# A nanobody against the flagellar rod protein FlgB

The starting design was a 122-residue nanobody modelled lying against the helices of FlgB, a flagellar basal-body rod protein from Parvularcula. Structures and binding outcomes here were all computed, and none was measured.

Target sequence: MLPNPSLLGLASAMARHAGHVHAVTADNVARADMRGAKAKEAARFGDALRGEPLQAKESRNPISLDSQLVRMAQNAGRHDAAITVWTKTLDLMRLAAGSPR

Starting nanobody: QVQLVESGGGLVQAGGSLRLSCAASGSISSFNLLGWYRQAPGKQRELVAVIVRQRIPEYADSVEGRSTISSDNAKNTVYLQLSSLKPEDTAVYYCNAIRISSRSSDSIAIYWGQGTQVTVSS

Numbering runs sequentially along each chain, not by an antibody scheme. The binder's framework did much of the work: Y37, I110 at the base of CDR3, and W112 surrounded target L7, while E58 in CDR2 and the framework's D61 and E64 formed salt bridges to target R78, R50 and R44, respectively. CDR1 reached target M14, and CDR3 lay along the target helix bearing A81, T84, V85 and K88. Each variant was built on the best design so far, the incumbent, and compared with it.

## CDR1 and the edges of the interface

The first mutation was L33F, at a CDR1 leucine that rested on target M14. When it was introduced, the predicted complex was weaker. No reliable pose emerged, so there were no contacts to explain why.

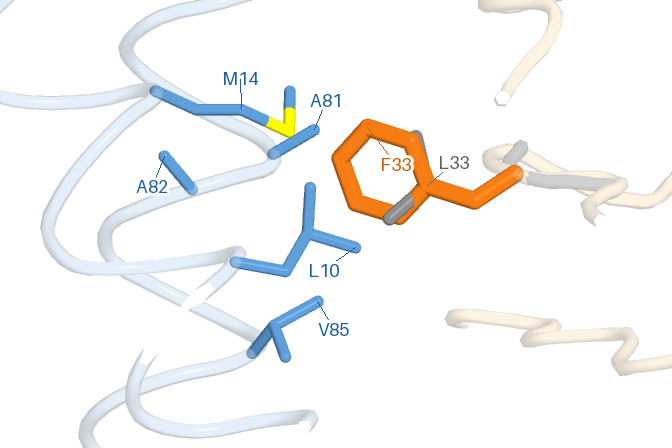
L33F overlaid on the earlier pose near target L10, M14, A81 and V85, with the old side chain gray, the new one orange and target residues blue. Here and below, any dashes link polar atoms that lie close in one sampled model; the text goes by what most predictions agree on, which may be fewer bonds.

S107D changed a CDR3 serine that only grazed target K88. Carrying it, the binder was predicted to bind worse than the incumbent. An acid beside a lysine might suggest a salt bridge, but the model settled on no arrangement that could show one.

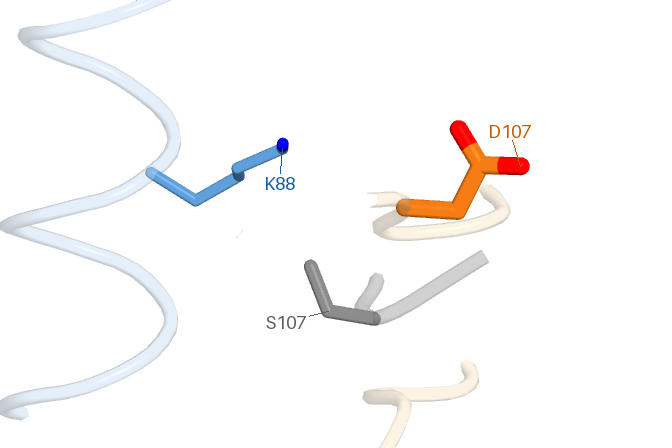
S107D beside target K88.

R55S, E58N and S107W came together. Binder R55 and S107 brushed target Q74 and K88, while E58 lay against target F45 and paired with R78. With these mutations, the modelled hold on the target loosened, and the pose became uncertain. Losing the salt bridge was a plausible cause, though the three effects could not be separated.

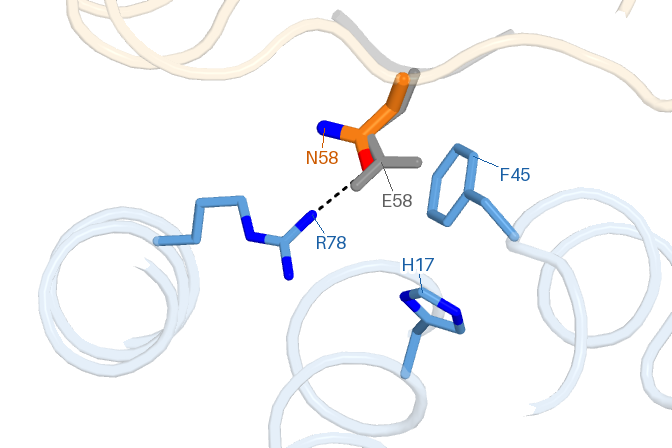
E58N with target H17, F45 and R78.

L33R put a charge in place of the leucine touching target M14. The thing to know about this mutation is that it weakened the predicted interaction. There was no dependable pose, but arginine probably suited this greasy patch poorly.

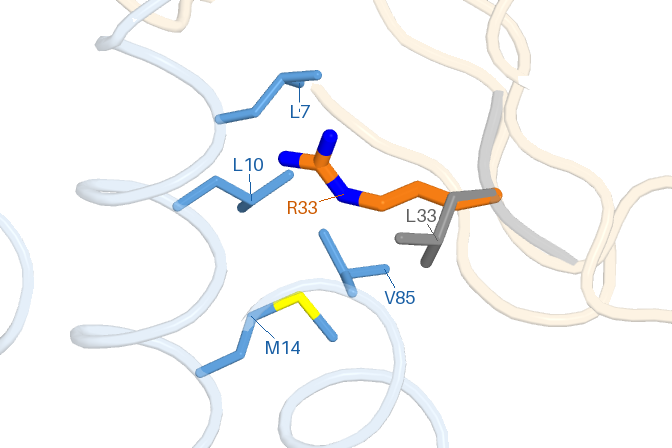
L33R overlaid on the earlier pose near target L7, L10, M14 and V85.

## CDR3 along the target helix

The next variant combined R53N, R103G and I108L. Binder R53 skimmed target G77, R103 had no lasting contact, and I108 sat on target V85 and K88. Here's what the trio did: it raised predicted affinity, and the variant became the incumbent. Each position kept much the same contacts, while binder L47 lost its contact with target L10. Shedding two positive charges near a target face rich in arginine and lysine may have helped, as may leucine's shape, but no single mutation could be credited.

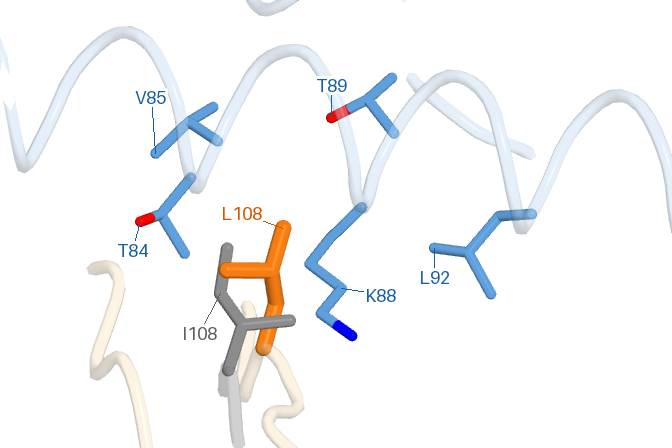
I108L among target T84, V85, K88, T89 and L92.

L108V shortened the leucine lying on target V85 and K88. When it was applied, binding was expected to weaken sharply, and no convincing pose remained. Valine is smaller and branches right next to the backbone, so it probably could not cover the same surface.

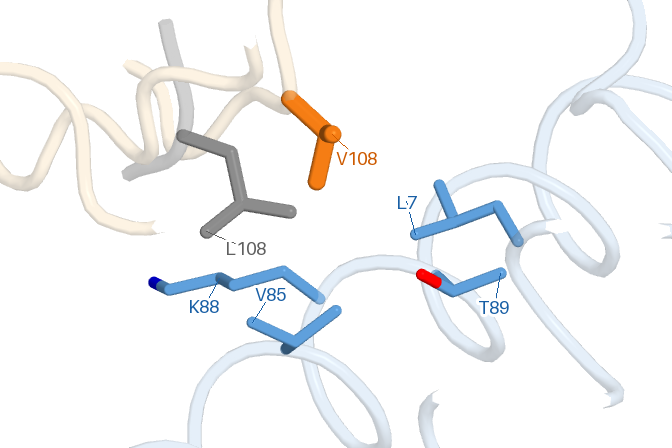
L108V with target L7, V85, K88 and T89.

D106Q altered a CDR3 residue whose backbone hydrogen-bonded to target K88. When it was introduced, the computed complex was tighter, and this became the incumbent. Q106 kept the backbone bond and also leaned on target T84 and hydrogen-bonded to it. The longer, neutral side chain apparently reached a partner that aspartate could not.

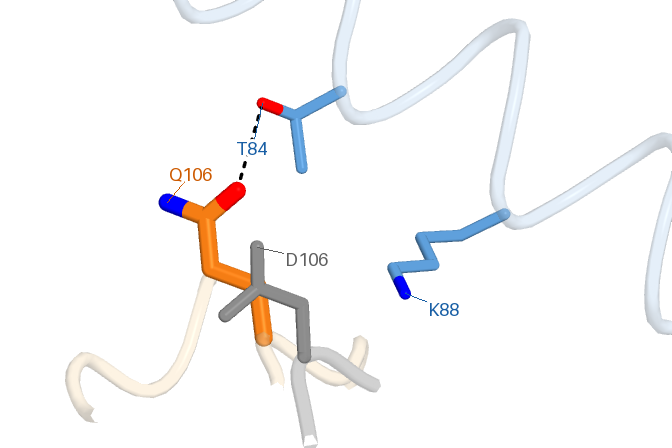
D106Q beside target T84 and K88.

## CDR2 and the flank of CDR3

Y59D, S107N and L108I were tested together. Binder Y59 lightly touched target F45, G46 and L49, S107 grazed K88, and L108 covered V85 and K88. Carrying all three, the binder was predicted to bind far worse than the incumbent, with no trustworthy pose. A new acid near hydrophobic residues and the return of isoleucine at 108 were both suspects.

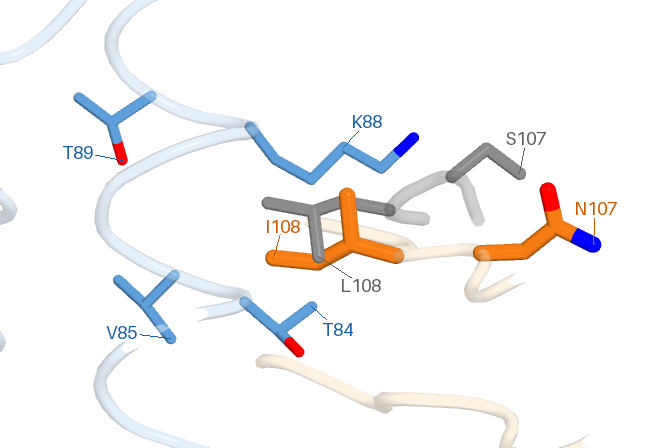
L108I and S107N near target T84, V85, K88 and T89.

N53E and Q106H replaced two hydrogen-bonding side chains: in the incumbent, binder N53 bonded to the backbone of target G77, and Q106 to target T84. With this pair, the predicted hold loosened greatly. E53 only brushed target G77 and A81. H106 lay against target T84 and K88 and kept its backbone bond, but both side-chain hydrogen bonds were gone, which may have contributed to the drop.

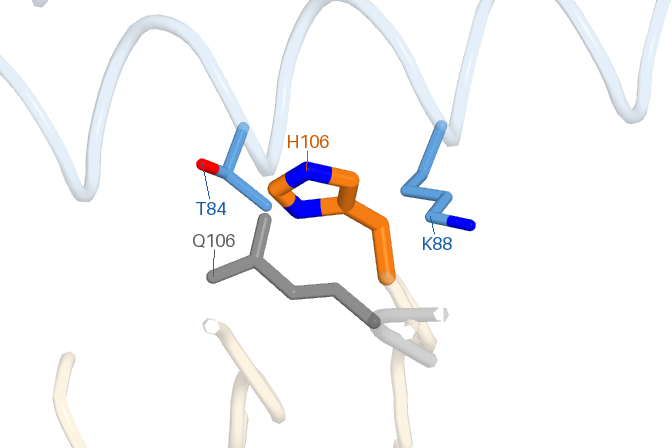
Q106H with target T84 and K88.

E58I, S107Y and L108I changed the binder's contacts with target F45 and R78, with the edge of K88, and with V85 and K88, respectively. The thing to know about this combination is that it greatly weakened the modelled interaction. The binder shifted: I58 met target M14 and F45, Y107 skimmed L92, and I108 moved onto L7 and L92. Binder I56 and D61 picked up contacts, but the salt bridge to target R78 disappeared, as did the contacts of binder Y37 with target S6, V52 with R78, and N53 with G77. New hydrophobic contacts seemingly did not make up for the original fit.

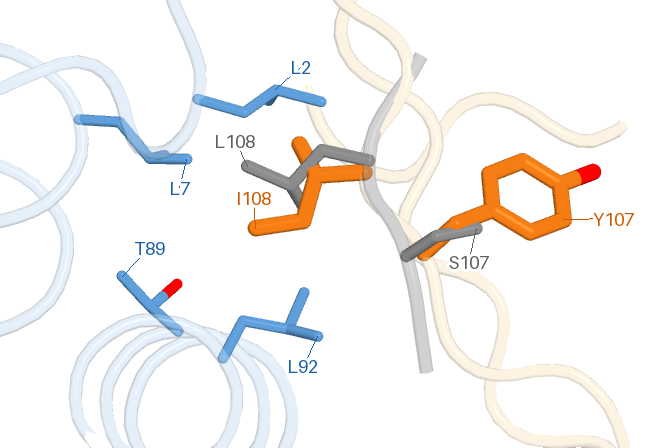
L108I and S107Y near target L2, L7, T89 and L92, with the old binder overlaid on the new pose.

## The hydrophobic patch around target V85

I98P replaced a CDR3 isoleucine that, in the incumbent, touched target L7. Here's what it did: it lowered predicted affinity. P98 still touched target L7, and binder L33, L47 and L108 gained contacts with target V85, L10 and T89. However, binder N53 and Q106 lost their side-chain hydrogen bonds, and I100 left target A81. Proline's constrained backbone may have repositioned the loop.

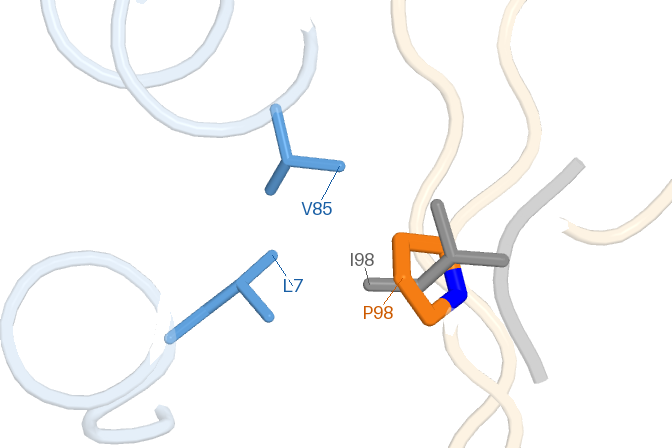
I98P with target L7 and V85.

L33F was then tried on the current incumbent, where the leucine still rested on target M14. When it was applied, binding was expected to strengthen, and the variant took over as incumbent. The ring spanned target L10, M14, A81 and V85, plausibly filling space between the helices. The same mutation had hurt the starting design, so its benefit apparently depended on the intervening changes at 53, 103, 106 and 108, though the contacts did not reveal which.

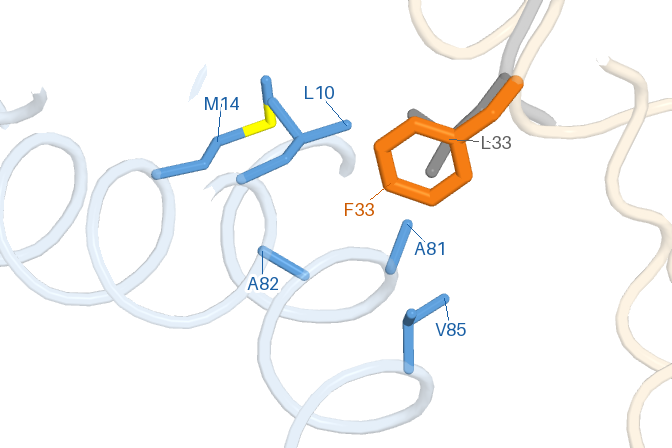
L33F among target L10, M14, A81, A82 and V85.

L108I was tested alone, replacing the leucine on target V85 and K88. When it was introduced, the predicted complex was weaker. Isoleucine kept target K88 but lost V85. The two side chains are isomers, so this pointed to shape: as with valine, branching beside the backbone seemed to fit poorly.

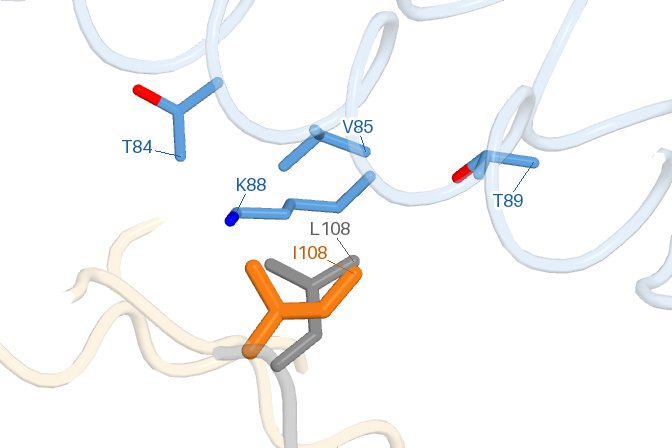
L108I near target T84, V85, K88 and T89.

F33T removed the ring spanning target L10, M14, A81 and V85. Carrying it, the binder was predicted to bind far worse than the incumbent and had no well-defined pose. Small, polar threonine probably left the hydrophobic patch unfilled.

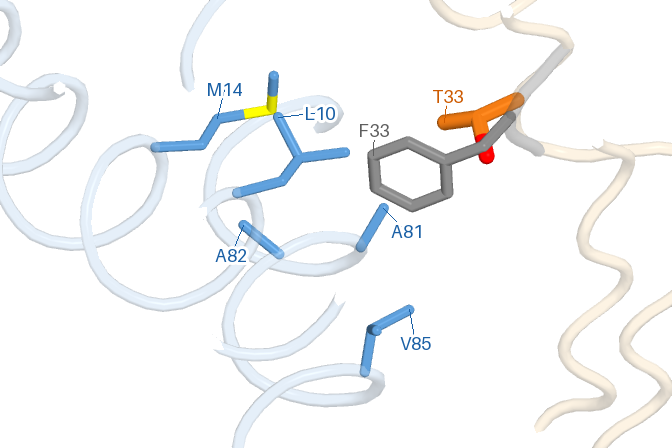
F33T overlaid on the earlier pose near target L10, M14, A81 and V85.

N53K and I100Y changed the asparagine bonded to the backbone of target G77 and the isoleucine on target A81 and T84. With both, the computed hold loosened severely, leaving no credible pose. Lysine restored a positive charge at 53, and tyrosine may have been too bulky against the helix. Either could have been responsible.

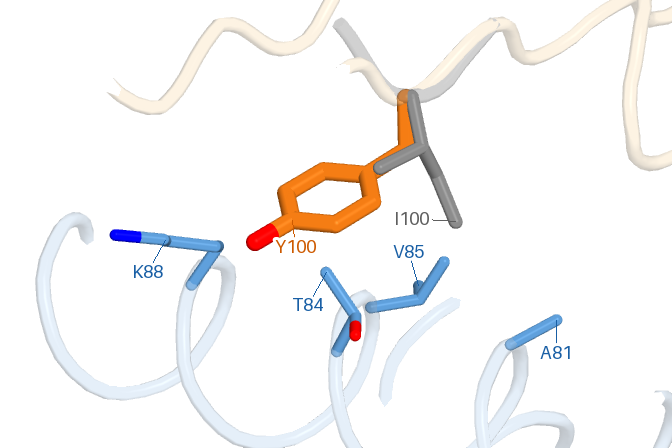
I100Y overlaid on the earlier pose near target A81, T84, V85 and K88.

Y59A and I98Y replaced a tyrosine at the edge of target F45 and L49 and an isoleucine now touching both target L7 and V85. The thing to know about this pair is that it greatly weakened the predicted interaction. The binder could not be placed with confidence. Crowding at 98 or lost support from the ring at 59 were possible reasons, but neither was tested alone.

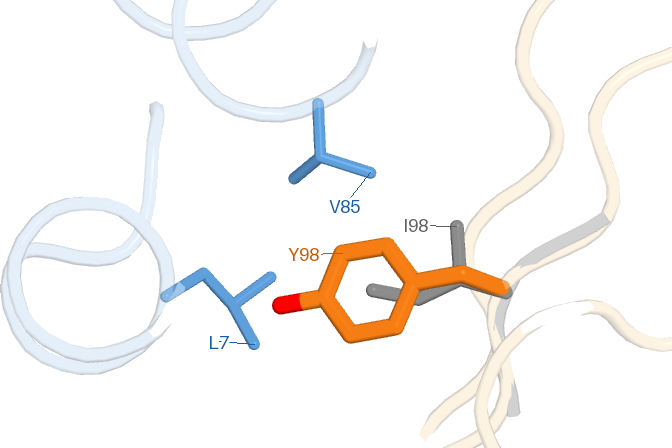
I98Y overlaid on the earlier pose near target L7 and V85.

R55G and L108F changed an arginine that by now had no stable target contact and the leucine on target V85 and K88. Here's what they did: they raised predicted affinity, giving a new incumbent. F108 kept both partners and extended to target L92, while G55 made no steady contact. Binder N53 lost its bond to target G77, and I56 came away from target Q74 and R78. The ring's greater reach was an appealing explanation, but removing a charge or loosening CDR2 could also have mattered.

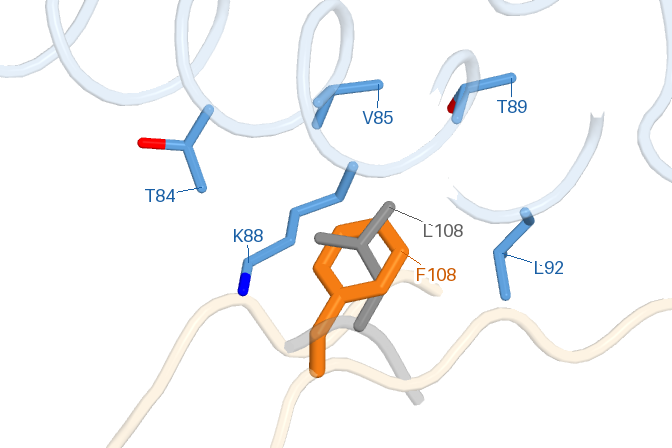
L108F along target T84, V85, K88, T89 and L92.

## The whole interface

That variant was the best overall, carrying L33F, R53N, R55G, R103G, D106Q and I108F relative to the start. It was predicted to bind far better than the starting design, although its modelled interface was only moderately confident.

Final nanobody: QVQLVESGGGLVQAGGSLRLSCAASGSISSFNFLGWYRQAPGKQRELVAVIVNQGIPEYADSVEGRSTISSDNAKNTVYLQLSSLKPEDTAVYYCNAIRISSGSSQSFAIYWGQGTQVTVSS

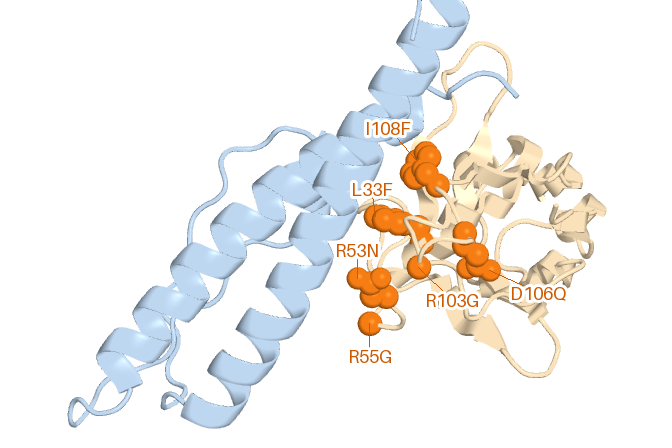
The final complex, with the target pale blue, the binder pale orange and side chains that differ from the start as orange spheres.

The predictions favor broad hydrophobic coverage of this target: binder F33 across target L10, M14, A81 and V85, aliphatic I98 and I100 around target V85, and leucine or phenylalanine at 108 on target V85 and K88. Binder Y37, I110 and W112 enclose target L7, and L47 covers target F45 and L49. Acidic E58, D61 and E64 answer target R78, R50 and R44, although only E58 was mutated, and never alone. Glutamine at 106 helped when introduced, but was not among the final model's main contacts, and neutral residues at 53, 55 and 103 were favored only in combinations.

The predictions argue against arginine or threonine at 33, valine or isoleucine at 108, proline at 98 and aspartate at 107. Less certainly, they discourage tyrosine at 98 or 100 and replacing E58 or Y59. Phenylalanine at 33 was favored only after other positions had changed, so a hydrophobic mutation that disappoints in one background can be worth retesting in another.